# Tuning a minibinder against a bacterial SDR family oxidoreductase

The only tryptophan in this target, a bacterial SDR family oxidoreductase, sits in a loop at the binding site. Much of the remaining site is helical, with a mix of hydrophobic, polar and charged side chains.

Target sequence: MSNNIEGKVVVITGASSGLGEAAARHLSSLRATVVLGARRVDRIQALANELIARGGPALAVSTDVTQFDQVQRLADAAVQTYGRIDVIINNAGLMPHSPLNRRKVDDWSRTIDVNIKGVLHGIGAVLPAMQKQKSGHIINVSSVAGHKVRAGGAVYAA

Starting minibinder, 92 residues: MGITEEDLEEFRRLAAKATGLPPEEVEVRRDGDHIAEVYHEEANVSFFYLKNPGLSAYFINAPGVQLDIFTAEEFLERAKEIVREQLERRRQ

Modelled complex:
């Protein structure tokens, strides 16, 4: 069965969480190169080592998505090591579902969404490379009350 | 390089035009060196400006609106539309 991800370089934030880890394993089994970003460097390094031992290229980079410079370093590592970024999965910042209506909902609506911040940092870090390549996919995974989770992303070409 | 004062003034100007607010009533909040936000409370719409070397881009976040990336010109037209739509939604 052919797949269109073989040989692609996929950056994943939140890669030490269940969904991010599962995505990394699945994409590696489809012969993608995976670049793993998360705060728990021990977890993503162990995962990267496991994938490498099975013959899949992988790289782990300690990354706090609330810090733009760390997300930029993650993207730079992918470009420096593998020459490109074909896909980013913005998965970090997933929060347990919480019913906001039982507390100060108005205050919540006025704060910068932590999930959005991580997504914007991921986009900002990879978009220059994707523009130069004239290709790339951005996948945003977000769980906030009333927001949709999207499995596909827009490619922006300059 | 990150967001400059000129970038913030341009972002504020665009946000003011998009919302119909006087520029002095538009509060631009920085989040580090690379992201700025304007929040329009009545419409529940956030505008974002993102800057890094080689990239300058705008985003609009609102209930039911897909996150997309805009140039300054695209941002202004779309932001006006979204603010109007969100204000109409909240009256229903």
């Amino acid at each position: 069965m052919s797949n269109n991800i073989e040989g692609k370089v996929v950056v994943i934030t939140g890669a030490s969480s269940g969904l991010g880890e599962a995505a990394a394993r699945h994409l590696s089994s489809l012969r993608a190169t995976v670049v793993l970003g998360a705060r728990r460097v021990d977890r993503i390094q162990a995962l990267a080592n496991e994938l490498i031992a099975r013959g899949g290229p992988a790289l782990a980079v300690s990354t706090d998505v609330t810090q733009f410079d760390q997300v930029q370093r993650l993207a730079d590592a992918a470009v420096q090591t593998y020459g490109r970024i074909d896909v980013i999965i913005n998965n970090a910042g997933l929060m347990p579902h919480s019913p906001l209506n039982r507390r100060k909902v108005d205050d919540w609506s006025r704060t910068i969404d932590v999930n959005i911040k991580g997504v914007l940092h991921g986009i900002g870090a990879v978009l220059p490379a994707m523009q130069k390549q004239k290709s790339g996919h951005i996948i945003n995974v977000s769980s906030v009350a009333g927001h949709k989770v999207r499995a596909g992303g827009a490619v922006y070409a300059a | 390089m990150g967001i400059t004062e000129e970038d913030l003034e341009e972002f504020r100007r665009l946000a003011a035009k998009a919302t119909g607010l006087p520029p002095e009533e538009v509060e631009v909040r920085r989040d580090g060196d690379h992201i700025a936000e304007v929040y329009h409370e009545e419409a529940n719409v956030s505008f974002f400006y993102l800057k890094n070397p080689g990239l300058s881009a705008y985003f609009i976040n609102a209930p039911g609106v897909q996150l997309d990336i805009f140039t300054a010109e695209e941002f202004l037209e779309r932001a006006k539309e979204i603010v109007r739509e969100q204000l109409e939604r909240r009256r229903q």

All structures and effects described here come from computation, and none is measured in the lab. Each round mutates the best binder so far, called the reference. The first reference is the starting design, which cannot be placed reliably on the target.

## Round 1: p.Leu55Gln and p.Phe70Leu

With these two mutations, the modelled interface improves. The binder now has a defined position, in which Gln55 on strand 4 lies against target Leu127 and hydrogen-bonds to target Gln131. Glutamine suits such a spot, offering a short nonpolar stem and a polar tip.

Binder Leu70, in a loop, finds no consistent partner, although removing the phenylalanine could still matter. Both mutations are carried forward.

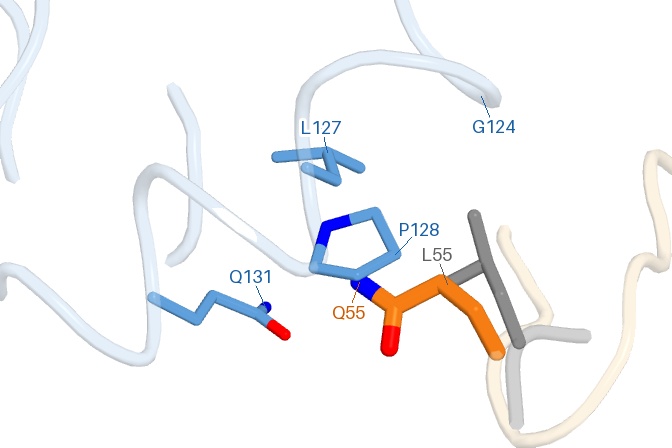
The p.Leu55Gln mutation, with the old side chain in gray, the new one in orange, and target Gly124, Leu127, Pro128 and Gln131 in blue. Here and below, any dashes link polar atoms that lie close in one sampled model; the discussion ignores those that don't recur across predictions.

## Round 2: p.His34Phe and p.Ile69Tyr

This variant is predicted to bind more weakly. In the reference, loop residue His34 rests on target Phe68, and Ile69 on strand 5 meets target Ile123. The variant has no dependable placement, so its contacts are unknown. The larger aromatic rings may fit poorly at either spot. The reference stays.

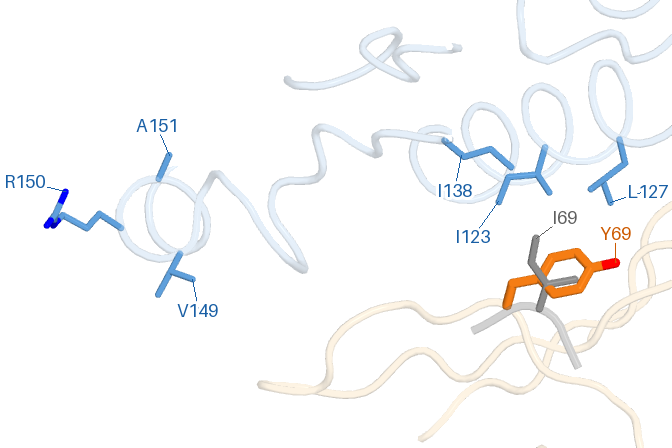
The p.Ile69Tyr mutation, with target Ile123, Leu127 and Ile138.

## Round 3: p.His34Met, p.Phe48Ser and p.Gln66Asp

Predicted binding is sharply reduced, and no convincing complex emerges. Binder Phe48 on strand 3 normally covers target Ile116 and Leu120, which a small, polar serine is unlikely to manage. That is a plausible cause, but the variant also replaces His34, beside target Phe68, and Gln66, which grazes target His147 and Arg150. Nothing is kept.

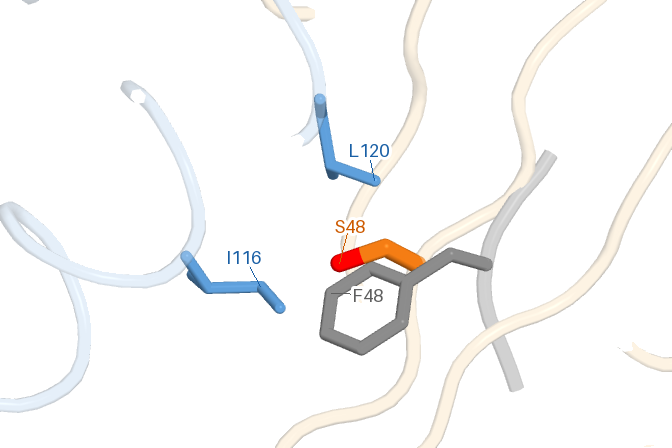
The p.Phe48Ser mutation, with target Ile116 and Leu120.

## Round 4: p.Leu67Glu and p.Ile69Val

The modelled interface deteriorates, leaving the binder's position uncertain, and the pair is dropped. In the reference, Leu67 on strand 5 hydrogen-bonds through its backbone to target His147. Glutamate could make that bond too, but its charge may be unwelcome there. Alternatively, valine may reach target Ile123 less well than binder Ile69 does.

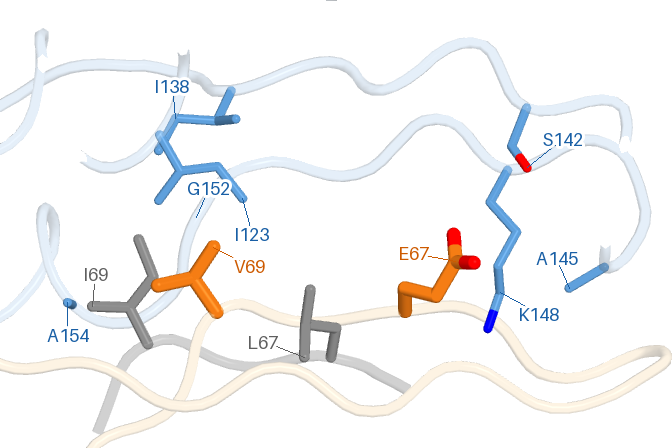
The p.Ile69Val and p.Leu67Glu mutations, with target Ile123, Ile138, Ser142 and Lys148.

## Round 5: p.Ile35Asp, p.Phe48Leu and p.Leu50Phe

Together these are predicted to diminish binding, and the reference stands. All three original side chains, on strands 2 and 3, converge on target Leu120. The variant brings a charge to this hydrophobic cluster while shrinking one member and enlarging another. Any of those changes could explain why it no longer settles clearly on the target.

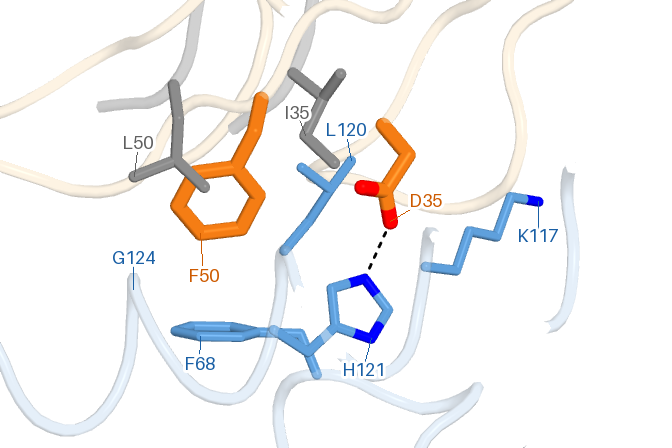
The p.Ile35Asp and p.Leu50Phe mutations, with target Phe68, Leu120, His121 and Gly124.

## Round 6: p.Phe59Arg, p.Val65Leu and p.Gln66Lys

The result is much weaker predicted binding, without a reliable arrangement, so the set is discarded. Binder Phe59 on strand 4 sits on target Leu120 and Ile123, whereas binder Val65 and Gln66 have little or no contact. Putting a charged arginine on that nonpolar surface is the likeliest problem, though it is not tested alone.

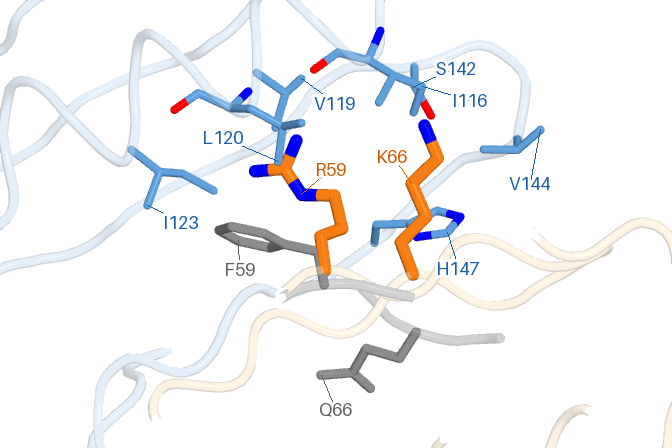
The p.Gln66Lys and p.Phe59Arg mutations laid onto the earlier design's pose, with target Leu120, Ile123, Ser142 and His147.

## Round 7: p.Asn52Ile and p.Gln55Thr

Predicted binding is essentially unchanged. Binder Asn52 on strand 3 touches target Phe68 and hydrogen-bonds to the backbone of target Gly124. Isoleucine gives up the bond but lies against target Phe68, Gly124 and Pro128. Binder Thr55 preserves the contacts with target Leu127 and Gln131.

The binder also shifts, and its Leu50 loses contact with target Leu120 and Gly124. Gains and losses seem to cancel, and neither mutation is adopted.

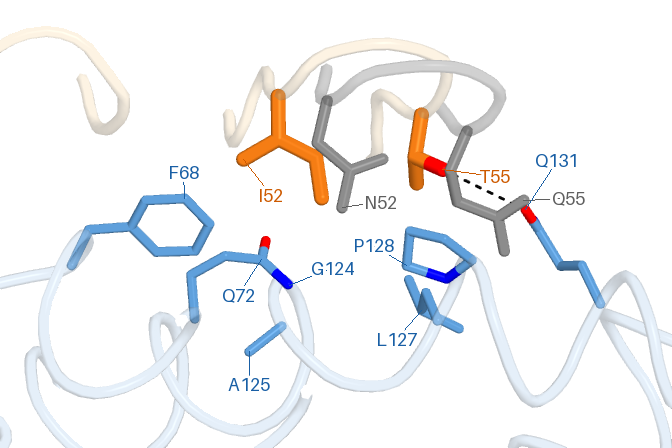
The p.Asn52Ile and p.Gln55Thr mutations, with target Phe68, Gly124, Leu127, Pro128 and Gln131.

## Round 8: p.His34Gln and p.Asn61Gln

These leave predicted binding about level. Binder Gln34 meets target Phe68 as histidine does, so that contact needs no ring. On strand 4, the longer Gln61 reaches target Ile116, which asparagine only brushes. The binder moves, however, and its Leu50 leaves target Leu120, perhaps offsetting the gain. The reference is retained.

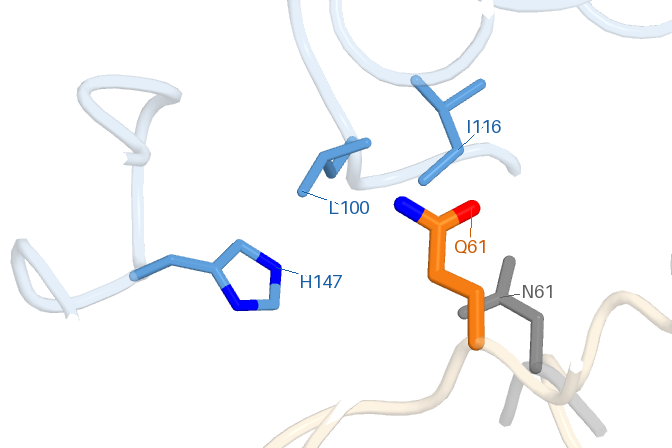
The p.Asn61Gln mutation, with target Leu100, Ile116 and His147.

## Round 9: p.Phe48Trp and p.Leu67Val

Here the modelled interface deteriorates severely, and both mutations are rejected. Tryptophan may be too bulky for the space binder Phe48 fills over target Ile116 and Leu120. Branched Val67 might also disturb the strand whose backbone bonds to target His147. With no trustworthy structure for the variant, both ideas remain open.

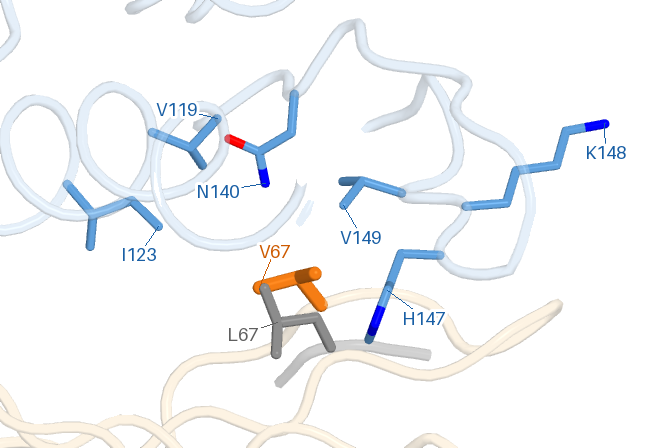
The p.Leu67Val mutation, with target Val119, Ile123, Asn140 and His147.

## Round 10: p.His34Tyr, p.Asn52Leu and p.Ile69His

This combination is predicted to bind more weakly, lacks a clear binding mode and is set aside. Leucine cannot reproduce the side-chain bond from binder Asn52 to target Gly124, but round 7 tolerates that loss. Suspicion therefore leans toward the polar His69, which replaces a hydrophobic partner of target Ile123, or the larger Tyr34 beside target Phe68.

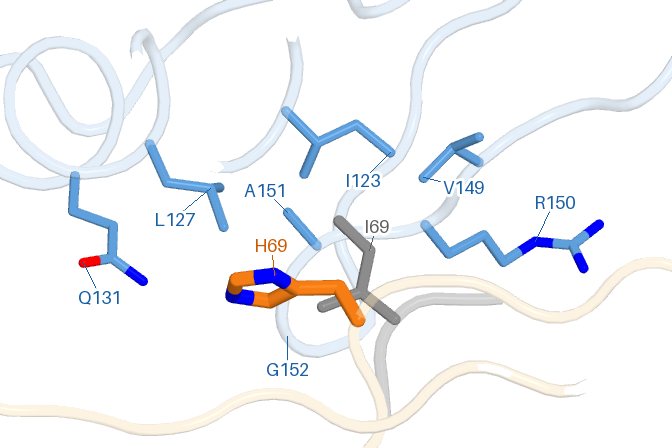
The p.Ile69His mutation laid onto the earlier design's pose, with target Ile123, Leu127 and Val149.

## Round 11: p.Leu50Val, p.Pro53Arg and p.Asn61Leu

Predicted binding is improved. Where binder Pro53 has no lasting contact, Arg53 reaches from its loop to target Gln72 and Pro128 and forms a salt bridge with target Asp76. Binder Leu61 gives target Ile116 a nonpolar partner, while the smaller Val50 only skims target Leu120, Gly124 and Leu127.

As the binder repositions, its Asn52 gains a hydrogen bond to target Gln72 and contact with target Pro128, and its Gln55 settles against target Gln131. The credit cannot be divided, and all three mutations enter the reference.

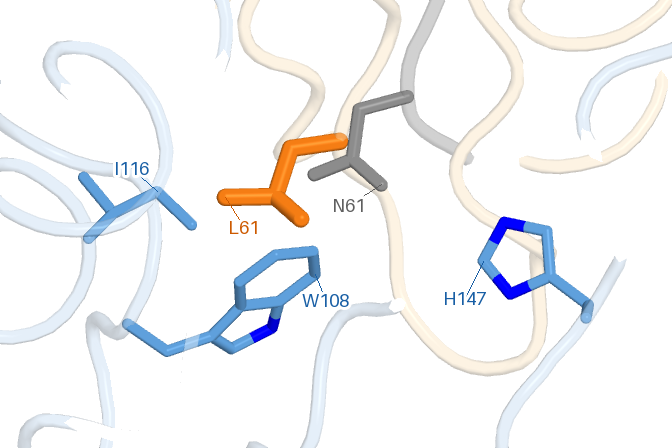
The p.Asn61Leu mutation, with target Trp108, Ile116 and His147.

## Round 12: p.Phe48Gln, p.Asn52Gln and p.Leu70Ala

These mutations are predicted to diminish binding greatly, and the binder loses its defined position. Its Phe48 by now spans target Ile112, Ile116 and Leu120, probably a poor setting for an amide. Lengthening binder Asn52 may also misalign its hydrogen bonds, whereas Leu70 has no stable contact to lose. The reference holds.

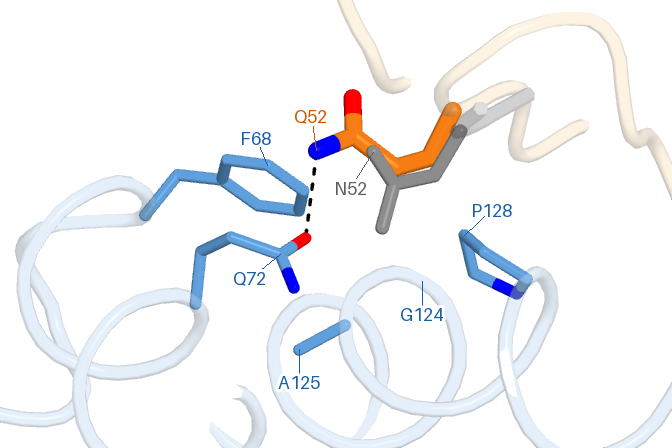
The p.Asn52Gln mutation, with target Phe68, Gln72, Gly124 and Pro128.

## Round 13: p.Asp31Ala, p.Ile35Val and p.Leu70Arg

The variant is predicted to bind much more tightly and becomes the reference. Binder Arg70 now leans on target Leu127, plausibly through its long nonpolar stem. Binder Ala31 on strand 1 still touches target Ile112 but forfeits the salt bridge to target Lys117, and Val35 keeps target Leu120 while releasing target His121.

A shift of the binder also separates its Asn52 from target Pro128 and its Ile69 from target Ile138. These contacts do not explain so large a gain.

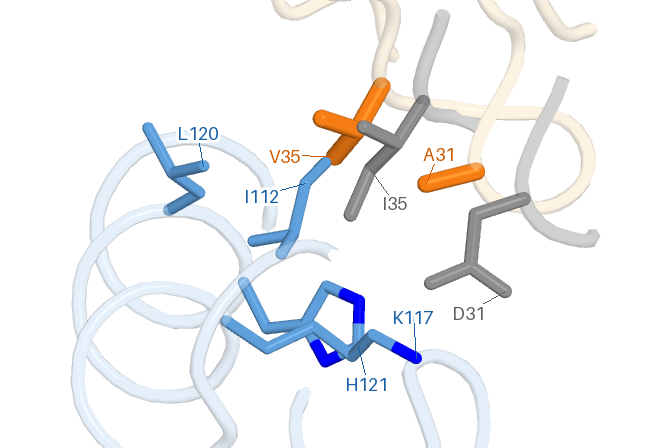
The p.Ile35Val and p.Asp31Ala mutations, with target Ile112, Lys117, Leu120 and His121.

## Round 14: p.Ala31Asp and p.Asp68Val

The pair is predicted to boost binding, and both are carried forward. Restoring binder Asp31 trades contact with target Ile112 for the salt bridge to target Lys117. On strand 5, Val68 nestles against target Ile123 and Ile138, which aspartate hardly reaches. Each side chain now matches its surroundings chemically, so either or both may contribute.

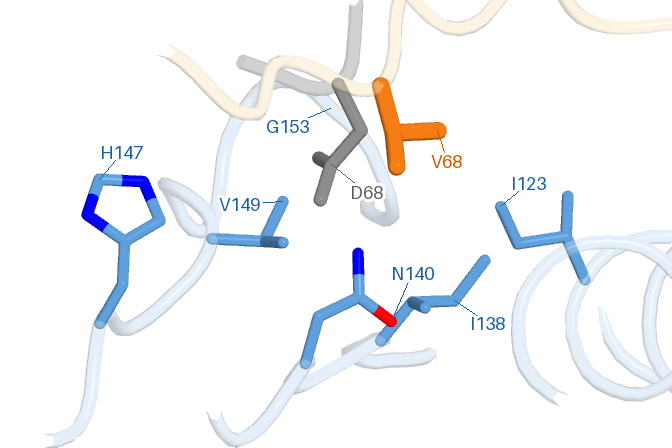
The p.Asp68Val mutation, with target Ile123, Ile138 and Asn140.

## Round 15: p.Asn52Phe and p.Arg53Pro

Predicted binding falls steeply, with no credible placement, and the reference remains. Phenylalanine cannot make the hydrogen bonds from binder Asn52 to target Gln72 and Gly124, and proline cannot form the salt bridge to target Asp76. Removing these neighbouring polar links together probably accounts for the loss, though the ring's bulk may add to it.

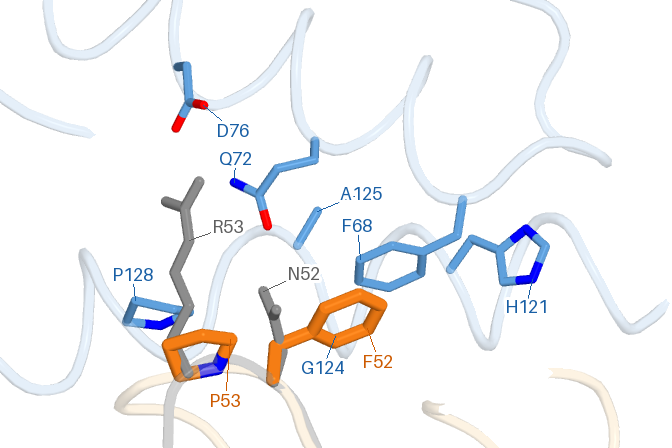
The p.Asn52Phe and p.Arg53Pro mutations laid onto the earlier design's pose, with target Phe68, Gln72, Asp76 and Gly124.

## Round 16: p.Glu37Leu and p.Ser56Asp

There is no appreciable change in predicted binding, and neither mutation is kept. Binder Leu37 on strand 2 picks up target Trp108 and Ile112, where glutamate has no regular partner. Binder Asp56, like serine, only grazes target Leu127. The contacts leave it unclear why the extra packing brings no net benefit.

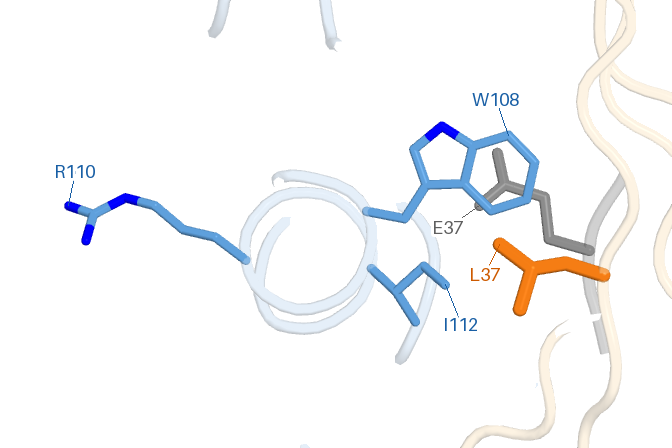
The p.Glu37Leu mutation, with target Trp108, Arg110 and Ile112.

## What this target wants from a binder

The best design comes from round 14 and is predicted to bind far more tightly than the start. It carries p.Ile35Val, p.Leu50Val, p.Pro53Arg, p.Leu55Gln, p.Asn61Leu, p.Asp68Val and p.Phe70Arg.

Final sequence: MGITEEDLEEFRRLAAKATGLPPEEVEVRRDGDHVAEVYHEEANVSFFYVKNRGQSAYFILAPGVQLVIRTAEEFLERAKEIVREQLERRRQ

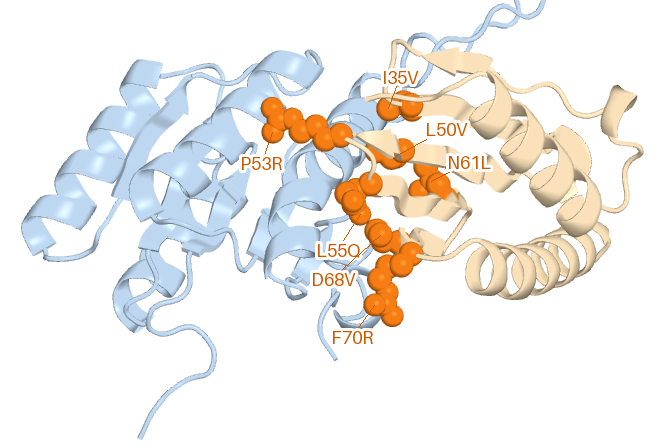
The final complex, with the target in pale blue, the binder in pale orange and the side chains that differ from the start as orange spheres.

The predictions favor a hydrophobic sheet face over the target helix bearing Ile116, Leu120 and Ile123. On the binder, that means phenylalanines at 48 and 59, surrounded by the aliphatic Val35, Val50, Leu61 and Val68.

Around this core, they favor polar side chains with matching partners: binder Asp31 for target Lys117, Arg53 for target Asp76, and Asn52 for target Gln72 and the Gly124 backbone. In the final model, binder His34 also meets target Phe68, Gln55 lies on target Leu127 and Gln131, Gln66 hydrogen-bonds to target Ser142, and Arg70 now rests on target Tyr156.

The predictions disfavor variants that replace binder Phe48 or Ile69, put a charge at binder positions 35, 59 or 67, or remove the polar links at 52 and 53 together. Every round combines mutations, so these are patterns across variants, and the effect of any single substitution remains an inference.